Student: We are designing a nanobody against an anti-sigma factor antagonist from the Bacteroidota/Chlorobiota group.

The target sequence is: MHNPSVMSFSVEPLNAETVVIRVGKALDFRNAAEFKAICQEQVQNGVRNFILDFSETGILDSTGLGAIFSLYRQVSPRNGQVVFASVSRPVQVVVQLTRTYKVFRQFPTVEAAQEALQQT

The starting nanobody is: DVQLVESGGGLVQPGGSLRLSCAASGDTSRINVMGWYRQAPGKQRELVATILSSGRTKYADSVKGRFTISRDNAKNTVYLQMNSLRPEDTAVYYCNAVKYESPVSFKNYWGQGTLVTVSS

Modelled complex:
Amino acid sequence: MHNPSVMSFSVEPLNAETVVIRVGKALDFRNAAEFKAICQEQVQNGVRNFILDFSETGILDSTGLGAIFSLYRQVSPRNGQVVFASVSRPVQVVVQLTRTYKVFRQFPTVEAAQEALQQT
Amino acid sequence: DVQLVESGGGLVQPGGSLRLSCAASGDTSRINVMGWYRQAPGKQRELVATILSSGRTKYADSVKGRFTISRDNAKNTVYLQMNSLRPEDTAVYYCNAVKYESPVSFKNYWGQGTLVTVSS
């Protein structure tokens, strides 16, 4: 199978400091570097709150999770947050096995995540 | 480039009302969200209200029910109607626009601010 799709992420700003990143089908060794670059650009633009939308995501590996922790380390000194929205069953297994739920809050929807971040 | 010009600030008694305006000029295509932020003396800048291109609005809890954000697309102008003003609403109010530069990147634009003083 040859799939030339390069763009798997999208970014939607909700305000000057908060973005939604739609992760797409996978976050893994194949695209973790692209994810890190996109997130780093957002941090440089003043974003400190990230909602990661996993609604279409079926694959998360250790390299992808490492990229998420890298983002967390960048924003937490600035009172920023990284939260998960719409986590699929396959990704939830990874989150449970790695105990990632101890670090990242999860919400059933992007809307719920946005409300929780607004109540700081 | 986008330029934002705020107007409508001033001195008002507690319980009074003010309407702030923010006129956007220049290349206003691809603006995704506009909003109002405020900074009181000795405090960090905080989100007051946002309006997305879809028309969806969000408000800080401290202003819900008292402030209304709206937009006139023909004039590229966003408004903040501030009712039932309190001394703690005293701040410099800043307009913000978030404009896409590409599908995965954006830039923040800020106005110079307009002072609102609520005092008896």

Where do they meet?

Tutor: Along the target's strand from S10 to N15, the loop at A16, and helical residues including Q42, N45, Q114 and E115. The nanobody's CDR3 lies against the strand and reaches Q42 and N45, while CDR2 faces Q114 and E115. Numbering is sequential along each chain, without an antibody scheme. All structures and binding outcomes here are computed predictions, not measurements.

Student: Each candidate makes one nanobody replacement in the current lead, initially the starting design. Would you expect F106→Y, in CDR3, to help engage the target?

Tutor: No, it should hinder engagement. Phenylalanine rests against target V11, P13, V19, Q42 and V47, and tyrosine keeps only V11 and P13 of those. CDR2 also loses contacts with target Q114 and Q118. This largely nonpolar patch may accommodate the added hydroxyl poorly.

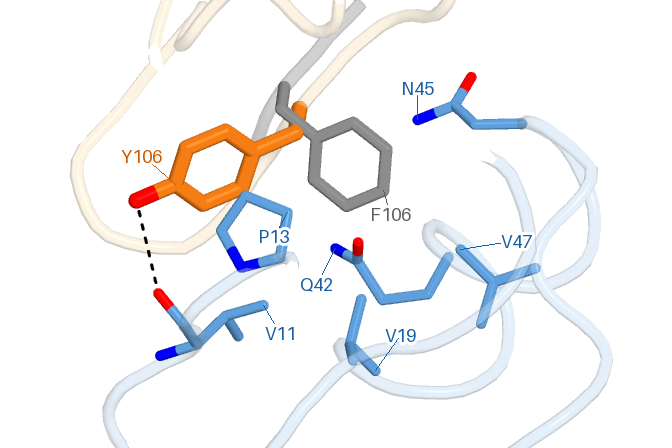
F106→Y near target V11, P13, V19 and V47, with the old side chain gray, the new one orange and target residues blue. Only one of the repeated predictions is pictured each time, with dashes for its possible hydrogen bonds; the text counts only contacts that most of the models share.

Student: Would N108→Q, also in CDR3, hurt the nanobody's grip?

Tutor: No, predicted binding holds steady. Both amides touch target A16 and hydrogen-bond to the backbone of A16 and N45, so the longer one seems to do the same job. We keep the starting design.

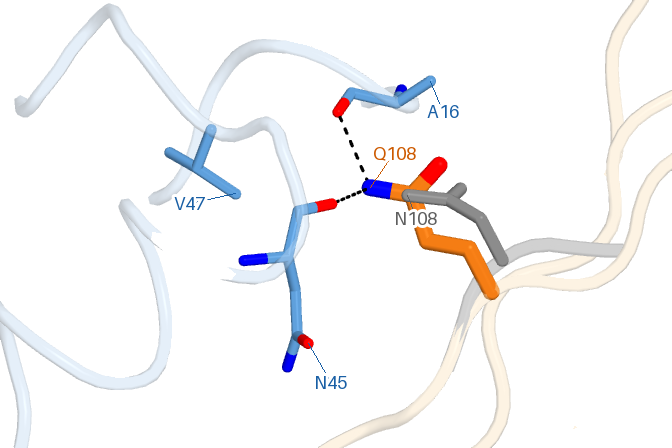
N108→Q beside target A16, N45 and V47.

Student: Up, down or flat: how does L52→N in CDR2 affect binding?

Tutor: Flat, by prediction. Leucine only grazes target L14 and asparagine finds no lasting partner, so there is probably little to lose.

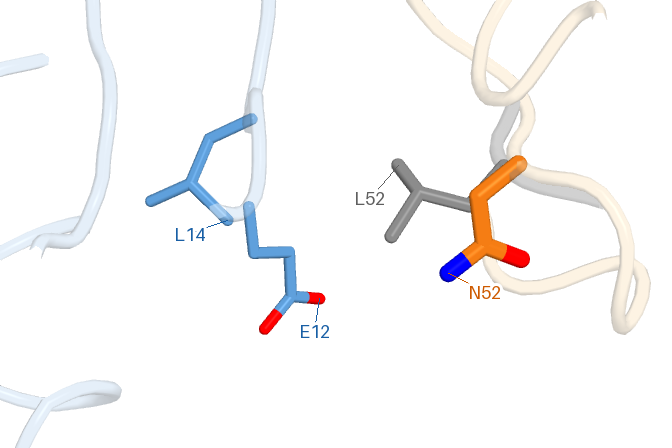
L52→N near target E12 and L14.

Student: Would you expect V104→W in CDR3 to help?

Tutor: No, it should hinder engagement severely. Valine sits against target V11. Tryptophan gives that up and hydrogen-bonds to the backbone of target F9, while the main-chain bond to target Q42 survives. The large double ring may be too bulky for this spot.

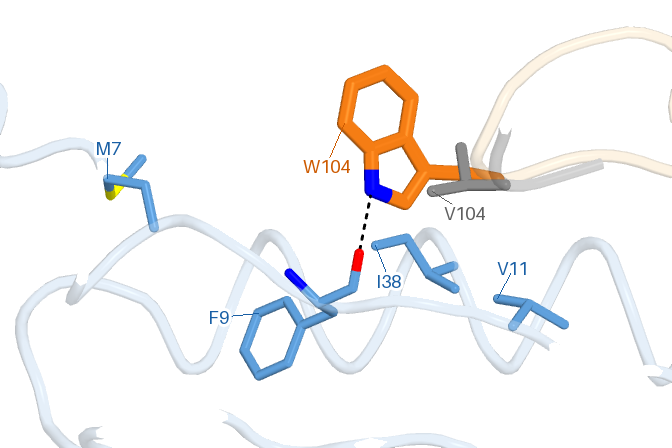
V104→W among target M7, F9, V11 and I38.

Student: Would R56→H in CDR2 weaken the grip?

Tutor: No, binding should hold steady. Arginine hydrogen-bonds to target Q114, whereas the shorter histidine makes no consistent contact. That bond appears dispensable, perhaps because water can satisfy the same groups.

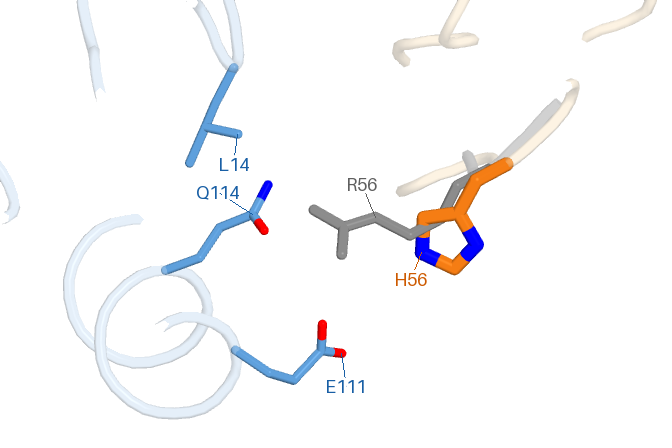
R56→H near target L14, E111 and Q114.

Student: Up, down or flat for V98→I in CDR3?

Tutor: Up, in the prediction, and it becomes the current lead. Isoleucine keeps valine's contact with target P13 and also reaches N15, so its extra carbon plausibly fills space along the strand. The surroundings adjust too. Nanobody V33 takes over from N32 against P13, and P103 forms a backbone hydrogen bond with target V11, while N108 loses its bond to target A16.

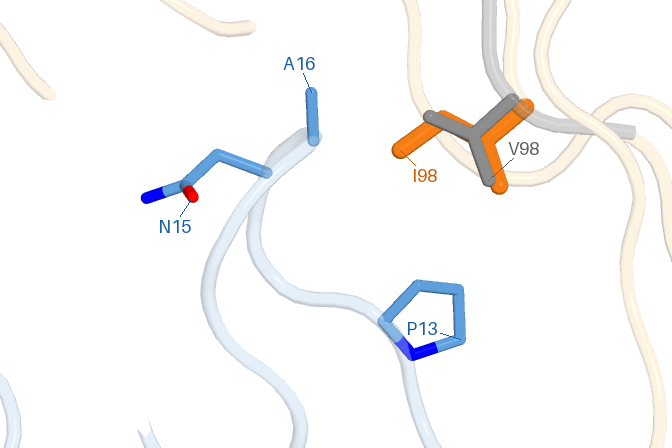
V98→I beside target P13, N15 and A16.

Student: Would you expect L52→M in CDR2 to improve engagement?

Tutor: No, predicted engagement seems unaffected. Leucine now just brushes target E12, and methionine settles against it. A nonpolar chain touching a charged residue at the periphery probably earns little. L52 stays.

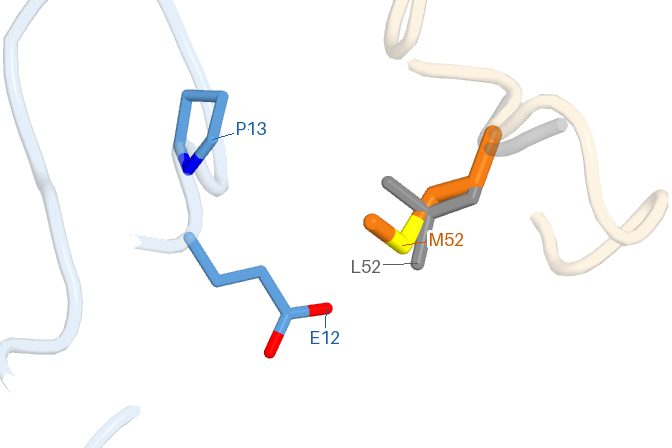
L52→M near target E12 and P13.

Student: Would F106→L hurt the grip?

Tutor: No, it is predicted to improve it, so the current lead now carries V98→I + F106→L. Leucine retains target V11 and P13 and the main-chain bond to N45, but lets go of V19, Q42 and V47. Nanobody N32 returns to P13, while K58 leaves target Q114 and V104 loses its bond to Q42.

Student: Doesn't tyrosine give up the same side-chain contacts?

Tutor: It does, so those contacts cannot explain the difference. My inference is that a compact aliphatic side chain seats more comfortably here than a ring.

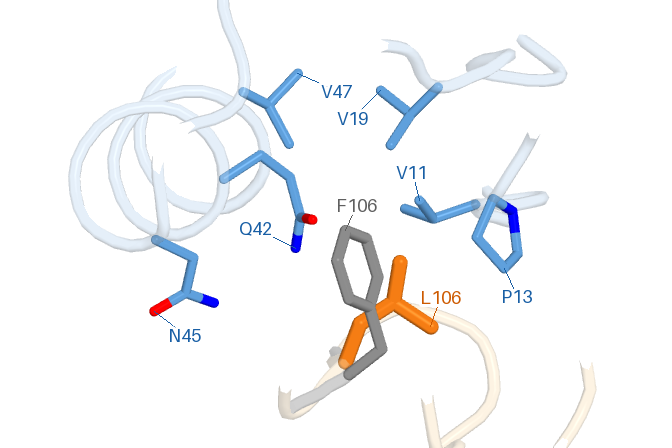
F106→L among target V11, P13, V19, Q42, N45 and V47.

Student: Up, down or flat for K58→H in CDR2?

Tutor: The prediction is flat. Lysine forms salt bridges with target E111 and E115, while histidine leans on target Q118 instead. Surface charge pairs often yield little once the cost of shedding water is paid, which may apply here. K58 stays.

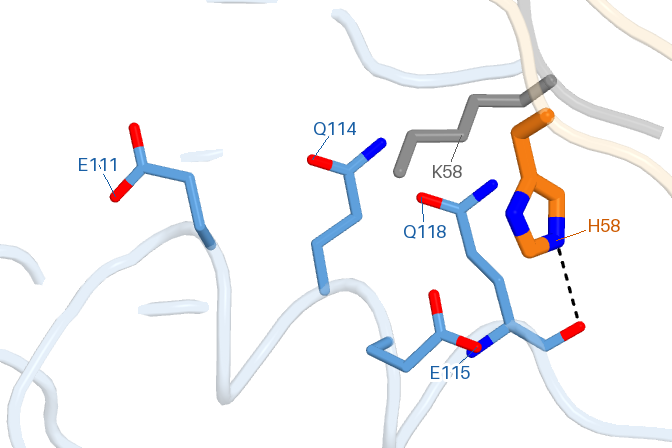
K58→H near target E111, Q114, E115 and Q118.

Student: Would you expect S105→K in CDR3 to help?

Tutor: No, engagement should be about the same. Serine hydrogen-bonds to target E41, and lysine lies against it without forming a salt bridge. Nanobody V104 regains target V11 and Q42, while L106 loses its bond to target N45. These exchanges may cancel, and we keep serine.

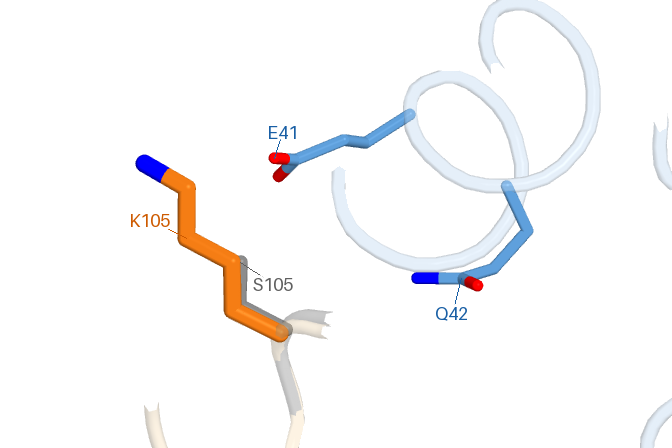
S105→K beside target E41 and Q42.

Student: Would S105→G hurt the grip?

Tutor: Yes, it is expected to weaken binding. Glycine hardly meets target E41 or Q42. Nanobody V104 again picks up target V11 and Q42, but leaves F9, and P103 loses its backbone bond to V11. Since lysine manages without serine's hydrogen bond, the cause may be having no side chain against E41, or a more flexible loop.

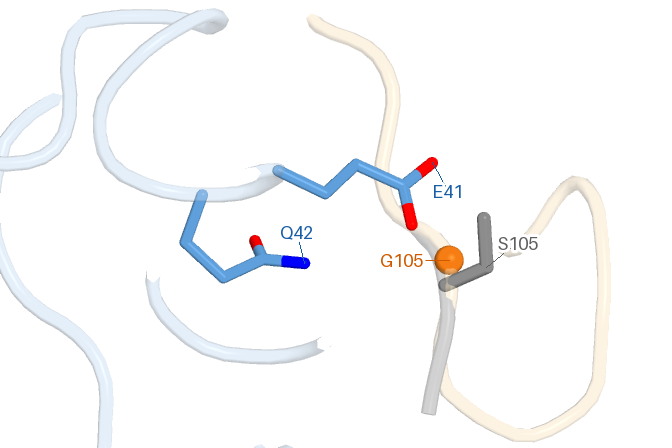
S105→G beside target E41 and Q42.

Student: Up, down or flat for N108→Q, this time on the current lead?

Tutor: Up, as modelled, and we carry it forward. Here asparagine only skims target A16 and N45. Glutamine rests on A16 and hydrogen-bonds to its backbone. In the starting design asparagine already makes that bond, which may be why the extra reach pays only now. A neutral replacement can be worth revisiting after its surroundings change.

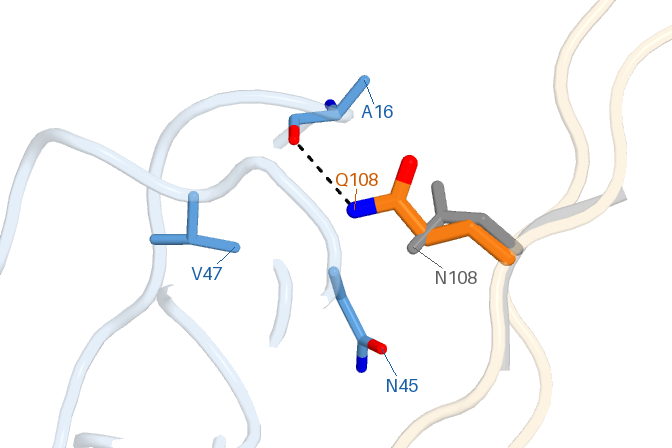
N108→Q beside target A16, N45 and V47.

Student: Would you expect Q108→L to help?

Tutor: No, it should hinder engagement. Leucine touches target A16 and N45, but its side chain cannot hydrogen-bond to the A16 backbone. With the two residues so close in size, the amide is probably what counts.

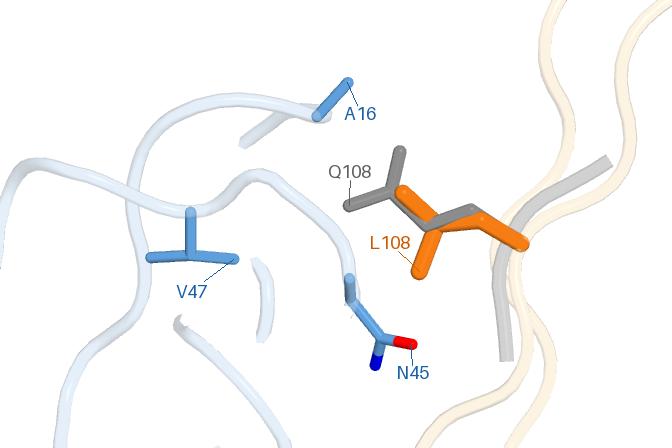
Q108→L beside target A16, N45 and V47.

Student: Would going back with L106→F hurt the grip?

Tutor: Yes, predicted binding weakens. In this lead leucine touches target V11, P13 and Q42. Phenylalanine keeps the first two and the main-chain bond to N45, but its side chain misses Q42, although nanobody V104 regains a bond there. Leucine is thus favored in both backgrounds, and it stays.

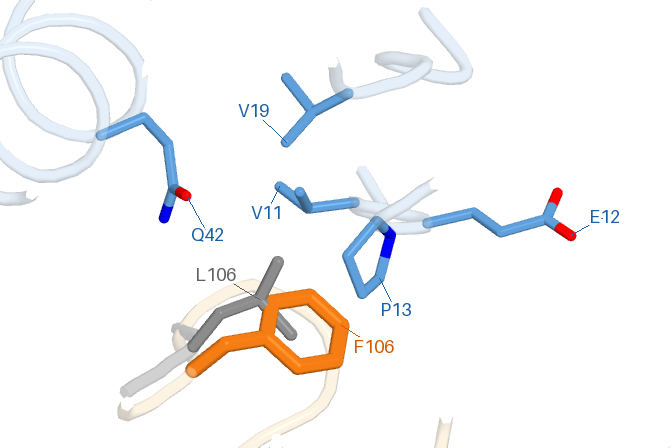
L106→F among target V11, E12, P13, V19 and Q42.

Student: Up, down or flat for N32→S in CDR1?

Tutor: Flat, according to the prediction. Asparagine lies against target P13, and the smaller serine scarcely reaches it. Nanobody I98, Y100 and L106 also cover that proline, which may make the loss cheap.

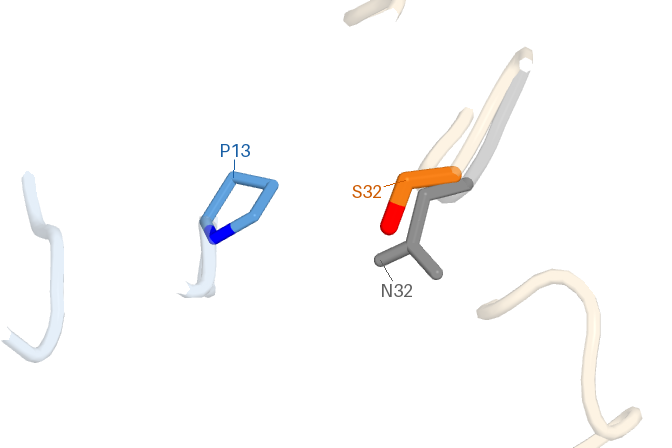
N32→S beside target P13.

Student: Would you expect N96→D, at the base of CDR3, to help?

Tutor: No, it should hinder engagement severely. Asparagine has only a glancing contact with target A16, yet with aspartate no reliable bound arrangement emerges, so the contacts cannot tell us why. The shape is nearly unchanged, which points to the chemistry. A negative charge may be costly to bury here, or may unsettle the loop.

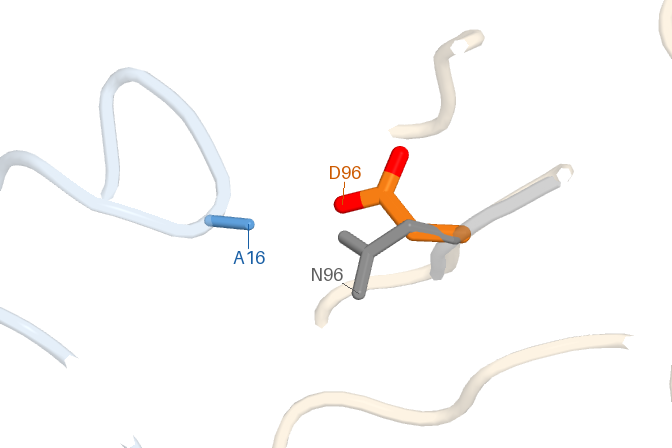
N96→D near target A16, with the variant laid onto the earlier design's pose.

Student: Would V104→L in CDR3 hurt the grip?

Tutor: No, binding should hold steady. Valine now sits against target F9 and I38. Leucine contacts F9, S10 and V11 instead, and nanobody P103 loses its backbone bond to V11. Given the tryptophan result, this spot seems to tolerate only modest growth. We keep valine.

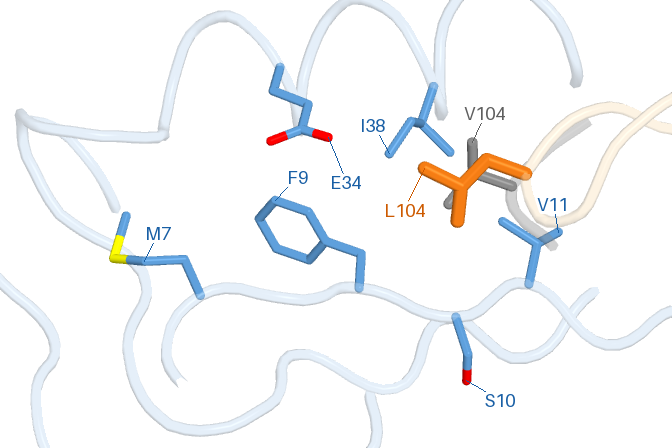
V104→L among target F9, S10, V11 and I38.

Student: Up, down or flat for N32→Q in CDR1?

Tutor: Predicted flat. Glutamine rests on target P13 just as asparagine does. Since serine is tolerated too, the length of this polar side chain appears to matter little.

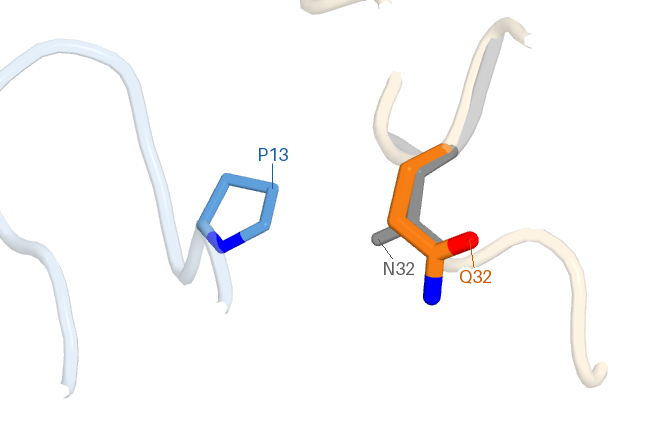
N32→Q beside target P13.

Student: Would you expect Y59→L in CDR2 to help?

Tutor: No, modelled engagement seems unaffected. Tyrosine is only in faint contact with target Q118. With leucine, the nanobody's main chain hydrogen-bonds to Q118, but that bond needs no particular side chain and brings no evident benefit. Y59 stays.

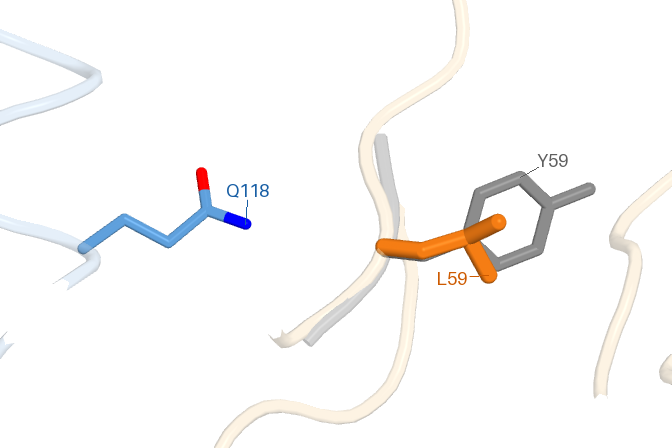
Y59→L near target Q118.

Student: Which design comes out best overall?

Tutor: The one carrying V98→I + F106→L + N108→Q. Its predicted binding is far better than the starting design's, and its modelled interface is confident.

Its sequence is: DVQLVESGGGLVQPGGSLRLSCAASGDTSRINVMGWYRQAPGKQRELVATILSSGRTKYADSVKGRFTISRDNAKNTVYLQMNSLRPEDTAVYYCNAIKYESPVSLKQYWGQGTLVTVSS

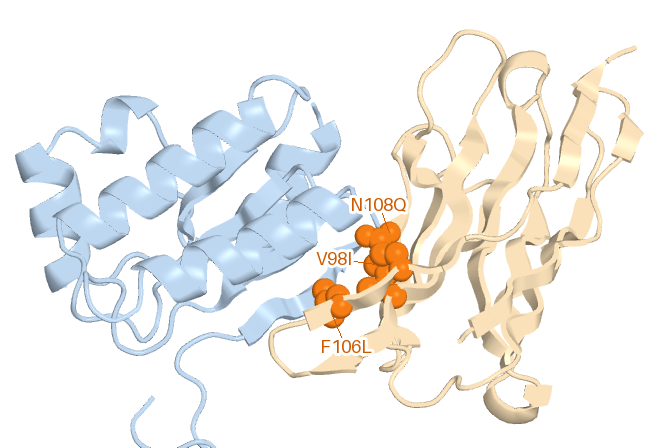
The final complex, with the target pale blue, the nanobody pale orange and the side chains that differ from the start as orange spheres.

Student: So what does this target want from a binder?

Tutor: The predictions favor a CDR3 fitted closely along the target's strand. They prefer medium aliphatic side chains: isoleucine at nanobody position 98, against target P13 and N15, and leucine at 106, against V11, P13 and Q42. Position 104 accepts valine or leucine near target F9. At 108 they favor glutamine, whose amide reaches the backbone of target A16, and at 105 a side chain that meets target E41, with serine and lysine both serving.

Nanobody Y100 and P103 hydrogen-bond to the backbone of target V11, and framework Y37 and W110 lie against A16. No candidate varies them, so their importance is only inferred from the structure. Nanobody positions 32, 52, 56, 58 and 59 tolerate the replacements tried, without a predicted gain.

Student: And what should I avoid?

Tutor: The predictions disfavor aspartate at nanobody position 96 and tryptophan at 104 most strongly. They also disfavor phenylalanine or tyrosine at 106, glycine at 105 and leucine at 108. The predicted gains all come from modest changes of size and shape in CDR3, with nonpolar side chains against the strand and a polar one at the target's loop backbone.